Antibody Fv variants against a Paenibacillus receiver domain protein

The target was the cyclic-phosphate processing Receiver domain-containing protein from Paenibacillus.

Target sequence: MINVYLDDFRPCPAGFVLAKNAEECILLLEGEQIGILSLDFDLGWGQPTGLHVVQAMVEKGLYPQEVFLHTSSPSGKMQMYQLLLRHAPEHVRLHNGPMAG

Starting Fv, numbered sequentially along each chain: VH: EVQLVQSGAEVKKPGASVKVSCKASGYDFTKDFTHWVRQAPGQGLEWIGGIFPKRGLTKYRQKFQGRVTMTADTSTSTVYMELSSLRSEDTAVYYCAREEYVPTSRIYTNIFDVWGQGTLVTVSS VL: DVQVTQSPSSLSASVGDRVTITCRSSQSLSDDDGVIFLSWYLHKPGKAPQLLIYEASTRASGVPDRFSGSGSGTDFTLTISSLQPEDFATYYCMQIRNLELTFGQGTKVEIK

A model of the two together, with the target as the first chain:
């Protein structure tokens, strides 16, 4: 079981696997059991956003045990959170914000 | 037909509590937020909070934190709002409203298209 | 806390008049990705509020085209191009950000 941090710029927290873009994050969701997934929205100019990852999670039925949203984008956070609220299984812990610390 | 039907008017003394019901029909109310909004005489609309029953999630405006409790009964498709320690300033019409989150062509948006008829709560000595 | 402030607080108008109501937010309600967190509602005494406009400019289903909304960032406008008898009501802008709702103070449109 691994923890994944999706971000194109920020330093990855200790003990986390970095995904720099949506494609890498989706491959990790497909190939690994994930404990904590922390998502950013903006992943660089012209790149699919963190919303693309959430859409793939819903479409494929692939979920971590726990989700945090560390984006500074108000609209991105709202879109990712509301989609997860409605579609993720009840056992998936959802947070409308970043990890503490 | 999608509807929200609220309980009838209430008259209360200061210090009492009131519990207003909002019965949903025509949709799965557990998968949407239900919000409560009030209007005091001569005042505008004021958001109190909301509940998302599927996840047991409640969110209250800070002003009401500690005085408001929202609950849901899935067997009756009913949301409740309980407001305690009533004051004369709590005299208002209380509305429940459905928040629906729907896709557009490239983004998602929130629609508040279904409202209850309102419940008058009067707090008088 | 996002605050939204409407202007004017009230106005008197006649059937057929053009009416303009403004809403100003303490923070931007627009994002680079095109999402706008502002809606307009109509409220009549004894009736539930009614959605008119969402995302600043999109008319809700069944809303006549005399109602239009515009704006971005912190400044928004609701326009009624030709006021009808059923349009005498109080109008509210509302923001939704972080799943929290904030209403403007309201603008009462009265018959002259």

All structures and binding outcomes here were computed, not measured.

1. The first candidate changed light aspartate 31 to histidine in the starting design, the initial baseline. The aspartate lay against target Ser75, hydrogen bonding to its side chain and backbone. Predicted affinity hardly moved, and the baseline stayed. His31 found no steady partner and light Val35 left Ser75, suggesting that these contacts were dispensable.

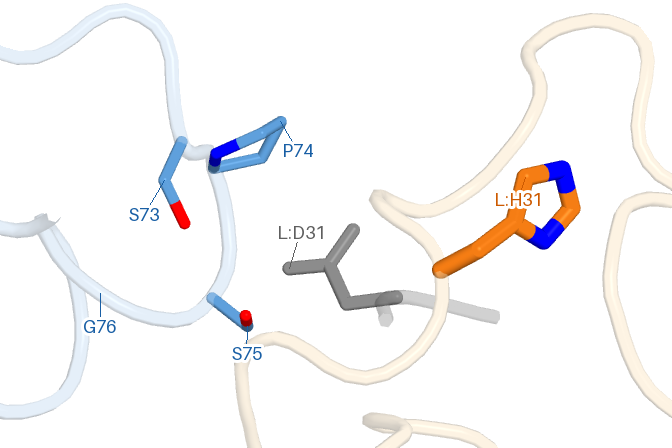
Light aspartate 31 (gray) to histidine (orange), with target Ser73, Pro74, Ser75 and Gly76 in blue. Here and below, any dashes link polar atoms that lie close in one sampled model; a bond that most other predictions lack is treated as absent in the text.

2. Heavy lysine 31 to glutamine replaced a residue that only grazed target Arg86. The modelled interaction was about as strong as before, and the mutation was not kept. Glutamine also just brushed Arg86, so the charge at this peripheral position probably mattered little.

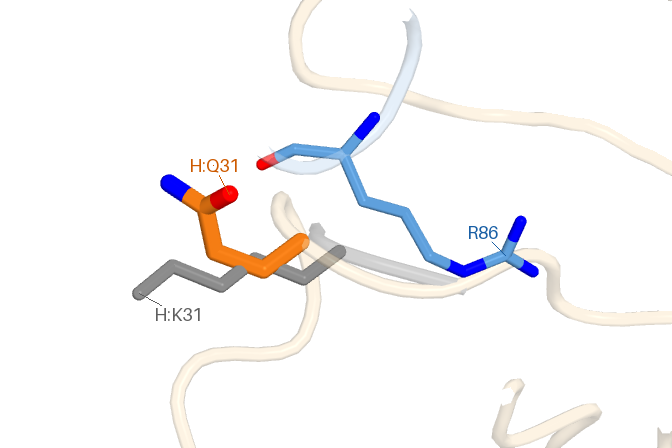
Heavy lysine 31 to glutamine, beside target Arg86.

3. This candidate paired heavy lysine 31 to tyrosine with heavy isoleucine 107 to valine. The lysine skimmed target Arg86, while the isoleucine rested on target Gln79. The pair was computed to be unfavorable and was dropped. No reliable binding arrangement emerged, so contacts could not explain the result, and neither mutation could be blamed alone.

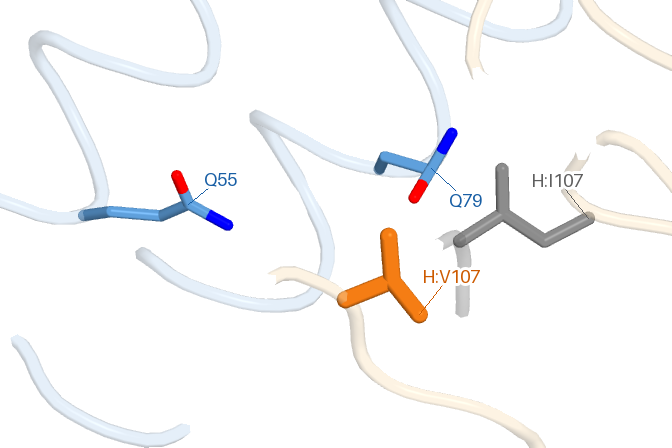
Heavy isoleucine 107 to valine, with target Gln55 and Gln79.

4. Heavy phenylalanine 52 to leucine replaced a ring lying against target Leu85 and Arg86. Predicted affinity rose, and this became the baseline. Leucine kept both partners. Heavy Lys54 traded its Glu90 contact and its bond to the Arg86 backbone for packing against target Arg86 and His87, and the backbone of heavy Glu99 gained a hydrogen bond to Arg86. The smaller hydrophobic side chain may have let neighboring loops settle around the end of the target helix.

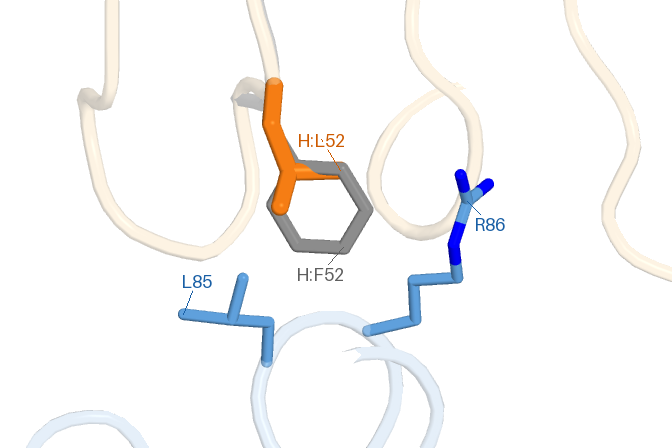
Heavy phenylalanine 52 to leucine, with target Leu85 and Arg86 and the old binder superimposed on the new pose.

5. Light glycine 34 to threonine added a side chain where there had been no lasting target contact. The mutation was computed to be neutral, leaving the baseline in place. Threonine scarcely reached target Ser75. Light Asp31 gained a hydrogen bond to that serine while light Asp32 and Asp33 lost theirs, perhaps a roughly even exchange.

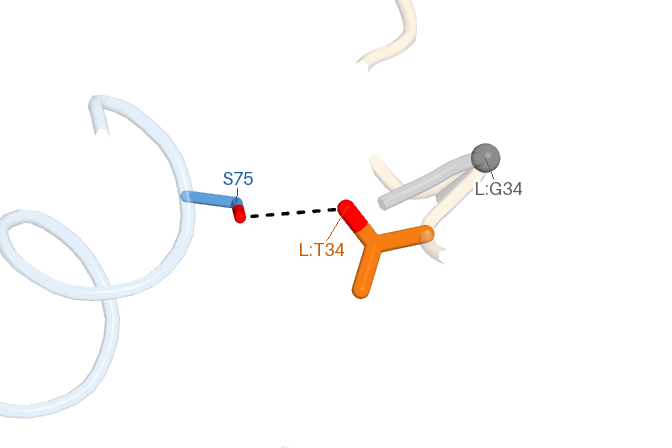
Light glycine 34 to threonine, near target Ser75.

6. Heavy arginine 55 to lysine altered a residue that lay across target Leu85 and Leu94 and hydrogen bonded to the backbone of Ala88, Pro89 and Val92. The modelled interaction got weaker, so arginine stayed. Lysine retained only the Leu85 contact. Positive charge alone was apparently insufficient: arginine's flat guanidinium group can donate hydrogen bonds to several carbonyls in a geometry that lysine cannot copy.

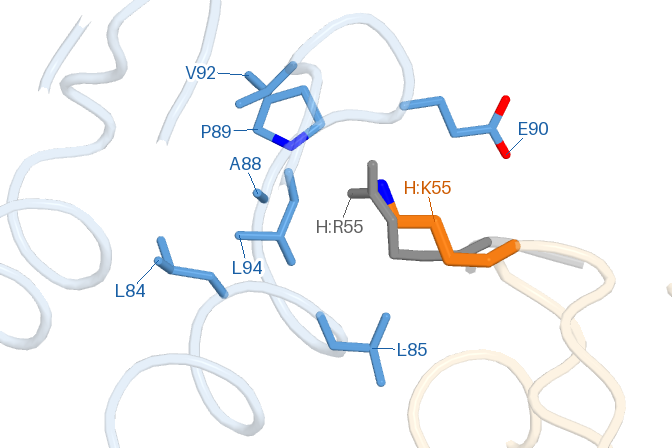
Heavy arginine 55 to lysine, with target Leu85, Ala88, Pro89, Val92 and Leu94.

7. Heavy leucine 52 to glycine came together with light aspartate 31 to threonine. The leucine touched target Leu85 and Arg86, and the aspartate touched target Ser75. Predicted affinity fell sharply, and both mutations were discarded. The complex could not be modelled with confidence. Glycine may have left a gap over Leu85 and loosened its loop, but neither mutation was tested alone.

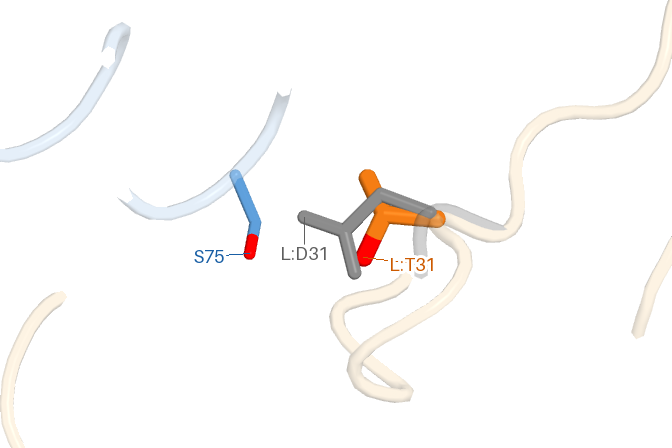
Light aspartate 31 to threonine near target Ser75, with the candidate superimposed on the baseline pose.

8. Heavy tyrosine 101 to leucine changed a side chain nestled against target Gln82, Leu83 and Arg86. This was computed to be favorable and was carried forward. Leucine held the same partners, heavy Arg55 gained a hydrogen bond to the target Leu85 backbone, and light chain bonds around target Ser75 rearranged. A compact aliphatic group may have fitted this helix face better, although the contacts did not clearly explain the gain.

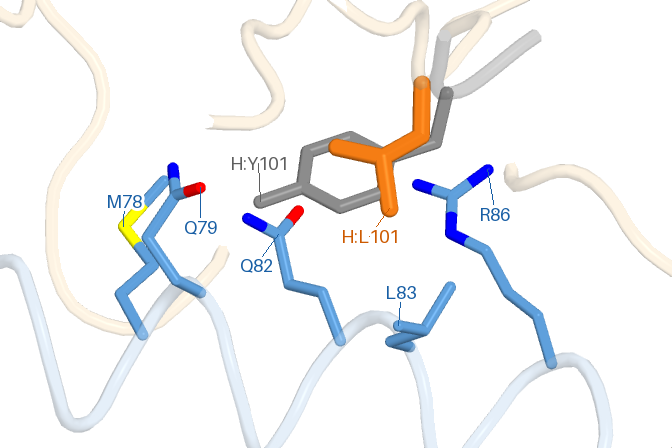
Heavy tyrosine 101 to leucine, with target Met78, Gln79, Gln82, Leu83 and Arg86.

9. The next mutation was heavy arginine 55 to leucine. In this baseline, arginine bonded to the backbone of target Leu84, Leu85 and Ala88 and leaned on Leu85 and Leu94. The modelled interaction became much weaker, and the candidate was set aside. No dependable pose was found, plausibly because a leucine side chain has no donors for those backbone carbonyls.

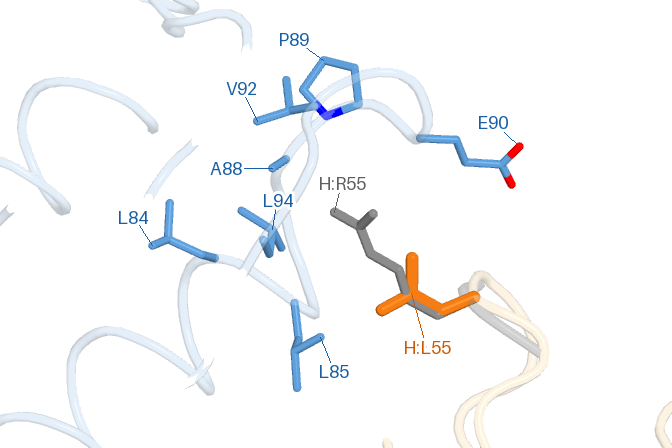
Heavy arginine 55 to leucine, superimposed on the baseline pose, with target Leu84, Leu85, Ala88 and Leu94.

10. Heavy lysine 54 to tyrosine replaced a residue resting on target Arg86 and His87. Predicted affinity stayed about level, and lysine was retained. Tyrosine touched Arg86 and hydrogen bonded to the target Ala88 backbone. Losses elsewhere, including the contact of heavy Arg55 with target Leu94, may have offset that bond.

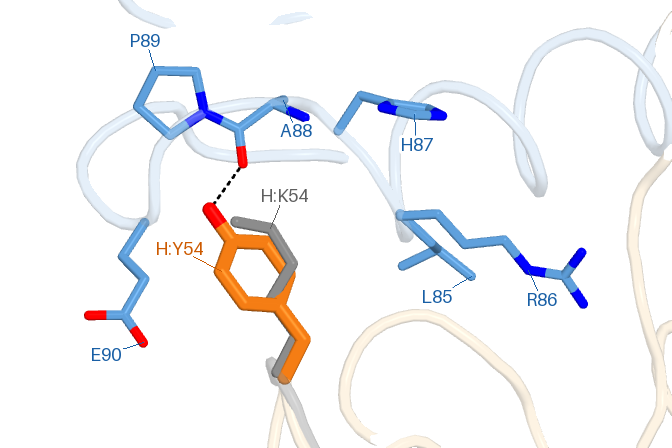
Heavy lysine 54 to tyrosine, with target Leu85 through Glu90.

11. Light valine 35 to proline altered a residue in contact with target Ser75. The modelled interaction changed little, and the baseline stood. Proline lay against target Gln79 instead, while light Asp33 lost touch with target Phe41. This loop seemed to tolerate different arrangements.

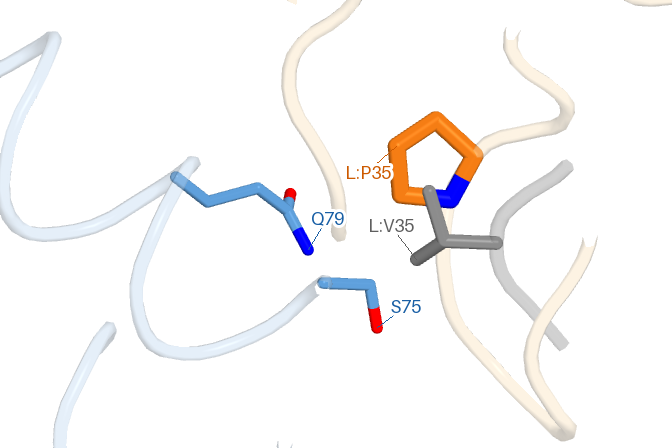
Light valine 35 to proline, with target Ser75 and Gln79.

12. This candidate combined heavy glutamate 99 to aspartate with light glycine 34 to threonine. The glutamate held target Arg86 through a salt bridge and a hydrogen bond from its own backbone; the glycine had no steady partner. Predicted affinity rose, and both mutations entered the baseline. Aspartate preserved both links, and threonine made no lasting contact, so the contacts left the gain unexplained. Threonine's earlier neutrality suggested a better fit for the shorter acid, but that test used another baseline, and the credit remained with the pair.

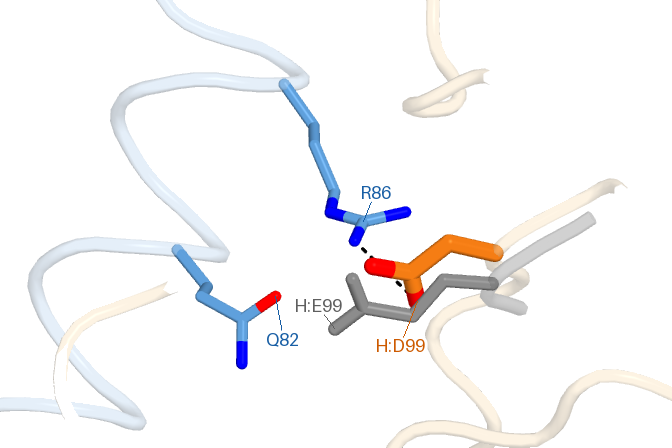
Heavy glutamate 99 to aspartate, with target Gln82 and Arg86.

13. Heavy isoleucine 107 to phenylalanine enlarged a side chain whose only partner was target Gln79. The modelled interaction got stronger, giving a new baseline. The ring kept Gln79 and also reached target Phe41 and Leu51. Elsewhere, heavy Phe33 gained contact with target Leu85, and light chain contacts around target Ser75 shifted again. Covering hydrophobic surface beyond isoleucine's easy reach was the likely benefit.

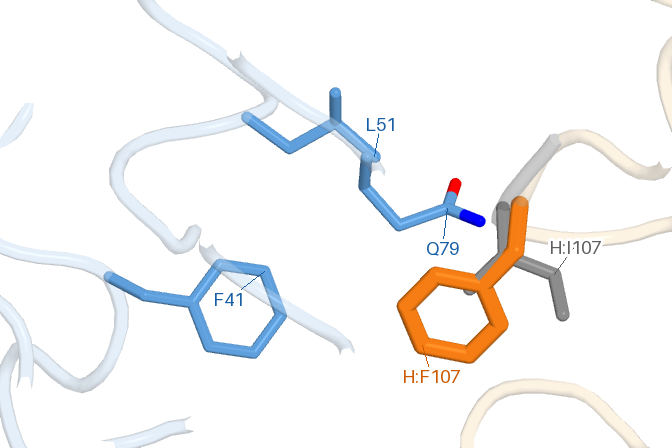
Heavy isoleucine 107 to phenylalanine, with target Phe41, Leu51 and Gln79.

14. Heavy arginine 55 to isoleucine replaced the side chain spanning target Leu85 and Leu94 and bonding to the backbone of Ala88, Pro89 and Val92. It was computed to be strongly unfavorable and was not adopted. Isoleucine made no stable contact, the binder shifted, and heavy Lys54 lost target Arg86 and His87. Arginine's hydrogen bonds probably helped position the whole loop.

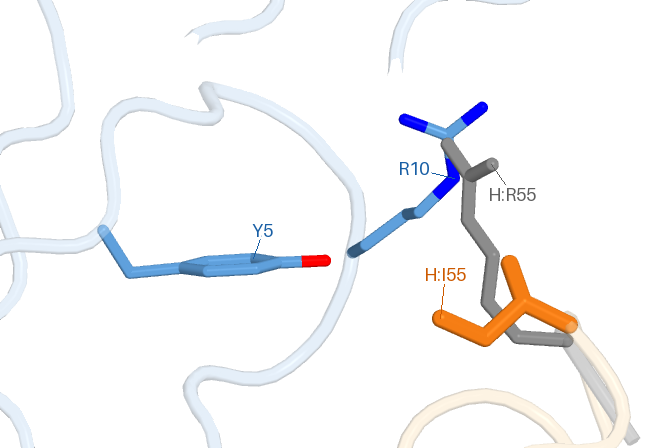
Heavy arginine 55 to isoleucine, with target Tyr5 and Arg10 and the old binder superimposed on the new pose.

15. Heavy aspartate 99 to tyrosine replaced an acid that engaged target Arg86 through both its charge and its backbone. Predicted affinity fell, so aspartate remained. Tyrosine lost both links and only brushed target Met78 and Gln82, while heavy Arg98 ended up close to Arg86. Losing a salt bridge and bringing like charges together probably accounted for the decline.

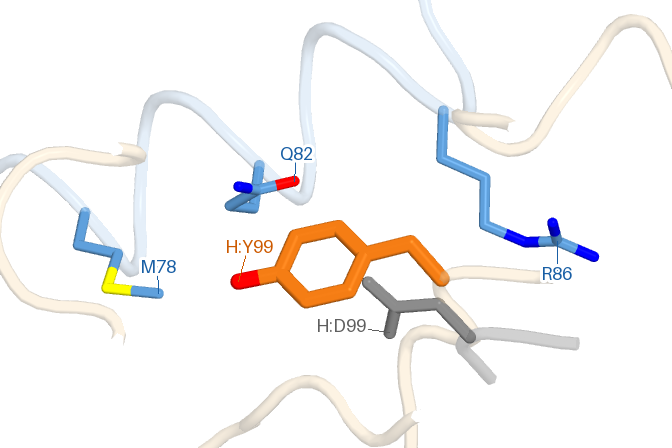
Heavy aspartate 99 to tyrosine, with target Met78, Gln82 and Arg86.

Candidate 13 was the best overall, with predicted affinity far above that of the start. It carried heavy phenylalanine 52 to leucine, glutamate 99 to aspartate, tyrosine 101 to leucine and isoleucine 107 to phenylalanine, plus light glycine 34 to threonine. Its interface was modelled with confidence.

Final Fv: VH: EVQLVQSGAEVKKPGASVKVSCKASGYDFTKDFTHWVRQAPGQGLEWIGGILPKRGLTKYRQKFQGRVTMTADTSTSTVYMELSSLRSEDTAVYYCARDELVPTSRFYTNIFDVWGQGTLVTVSS VL: DVQVTQSPSSLSASVGDRVTITCRSSQSLSDDDTVIFLSWYLHKPGKAPQLLIYEASTRASGVPDRFSGSGSGTDFTLTISSLQPEDFATYYCMQIRNLELTFGQGTKVEIK

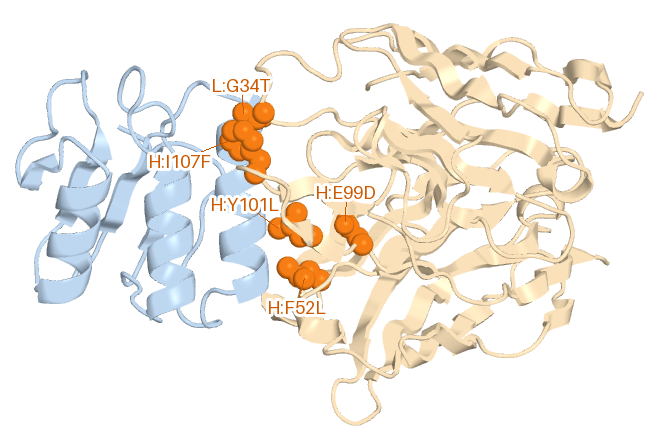
The whole final complex, with the target pale blue, the binder pale orange and side chains that differ from the start as orange spheres.

The predictions favored a binder whose heavy chain gripped the target helix around Leu85 and Arg86 and the loop after it. Heavy position 55 needed arginine, apparently to bond with that loop's backbone; lysine, leucine and isoleucine all lowered predicted affinity. Target Arg86 was best met by acids, with heavy Asp32 and Asp99 forming salt bridges, and tyrosine at heavy 99 was disfavored.

The preferred hydrophobic size depended on the site. Leucine was favored over the original aromatic rings at heavy 52 and 101, against the helix, whereas phenylalanine was favored at heavy 107, reaching target Phe41 and Leu51. Glycine at heavy 52 and valine at heavy 107 warranted caution, though each appeared only within a disfavored pair. Heavy Tyr108 and Asn110 supplied hydrogen bonds to target glutamines but were never varied. Heavy 54 and the light chain loop near target Ser75 were more permissive, accepting the single mutations tried with little change in predicted affinity.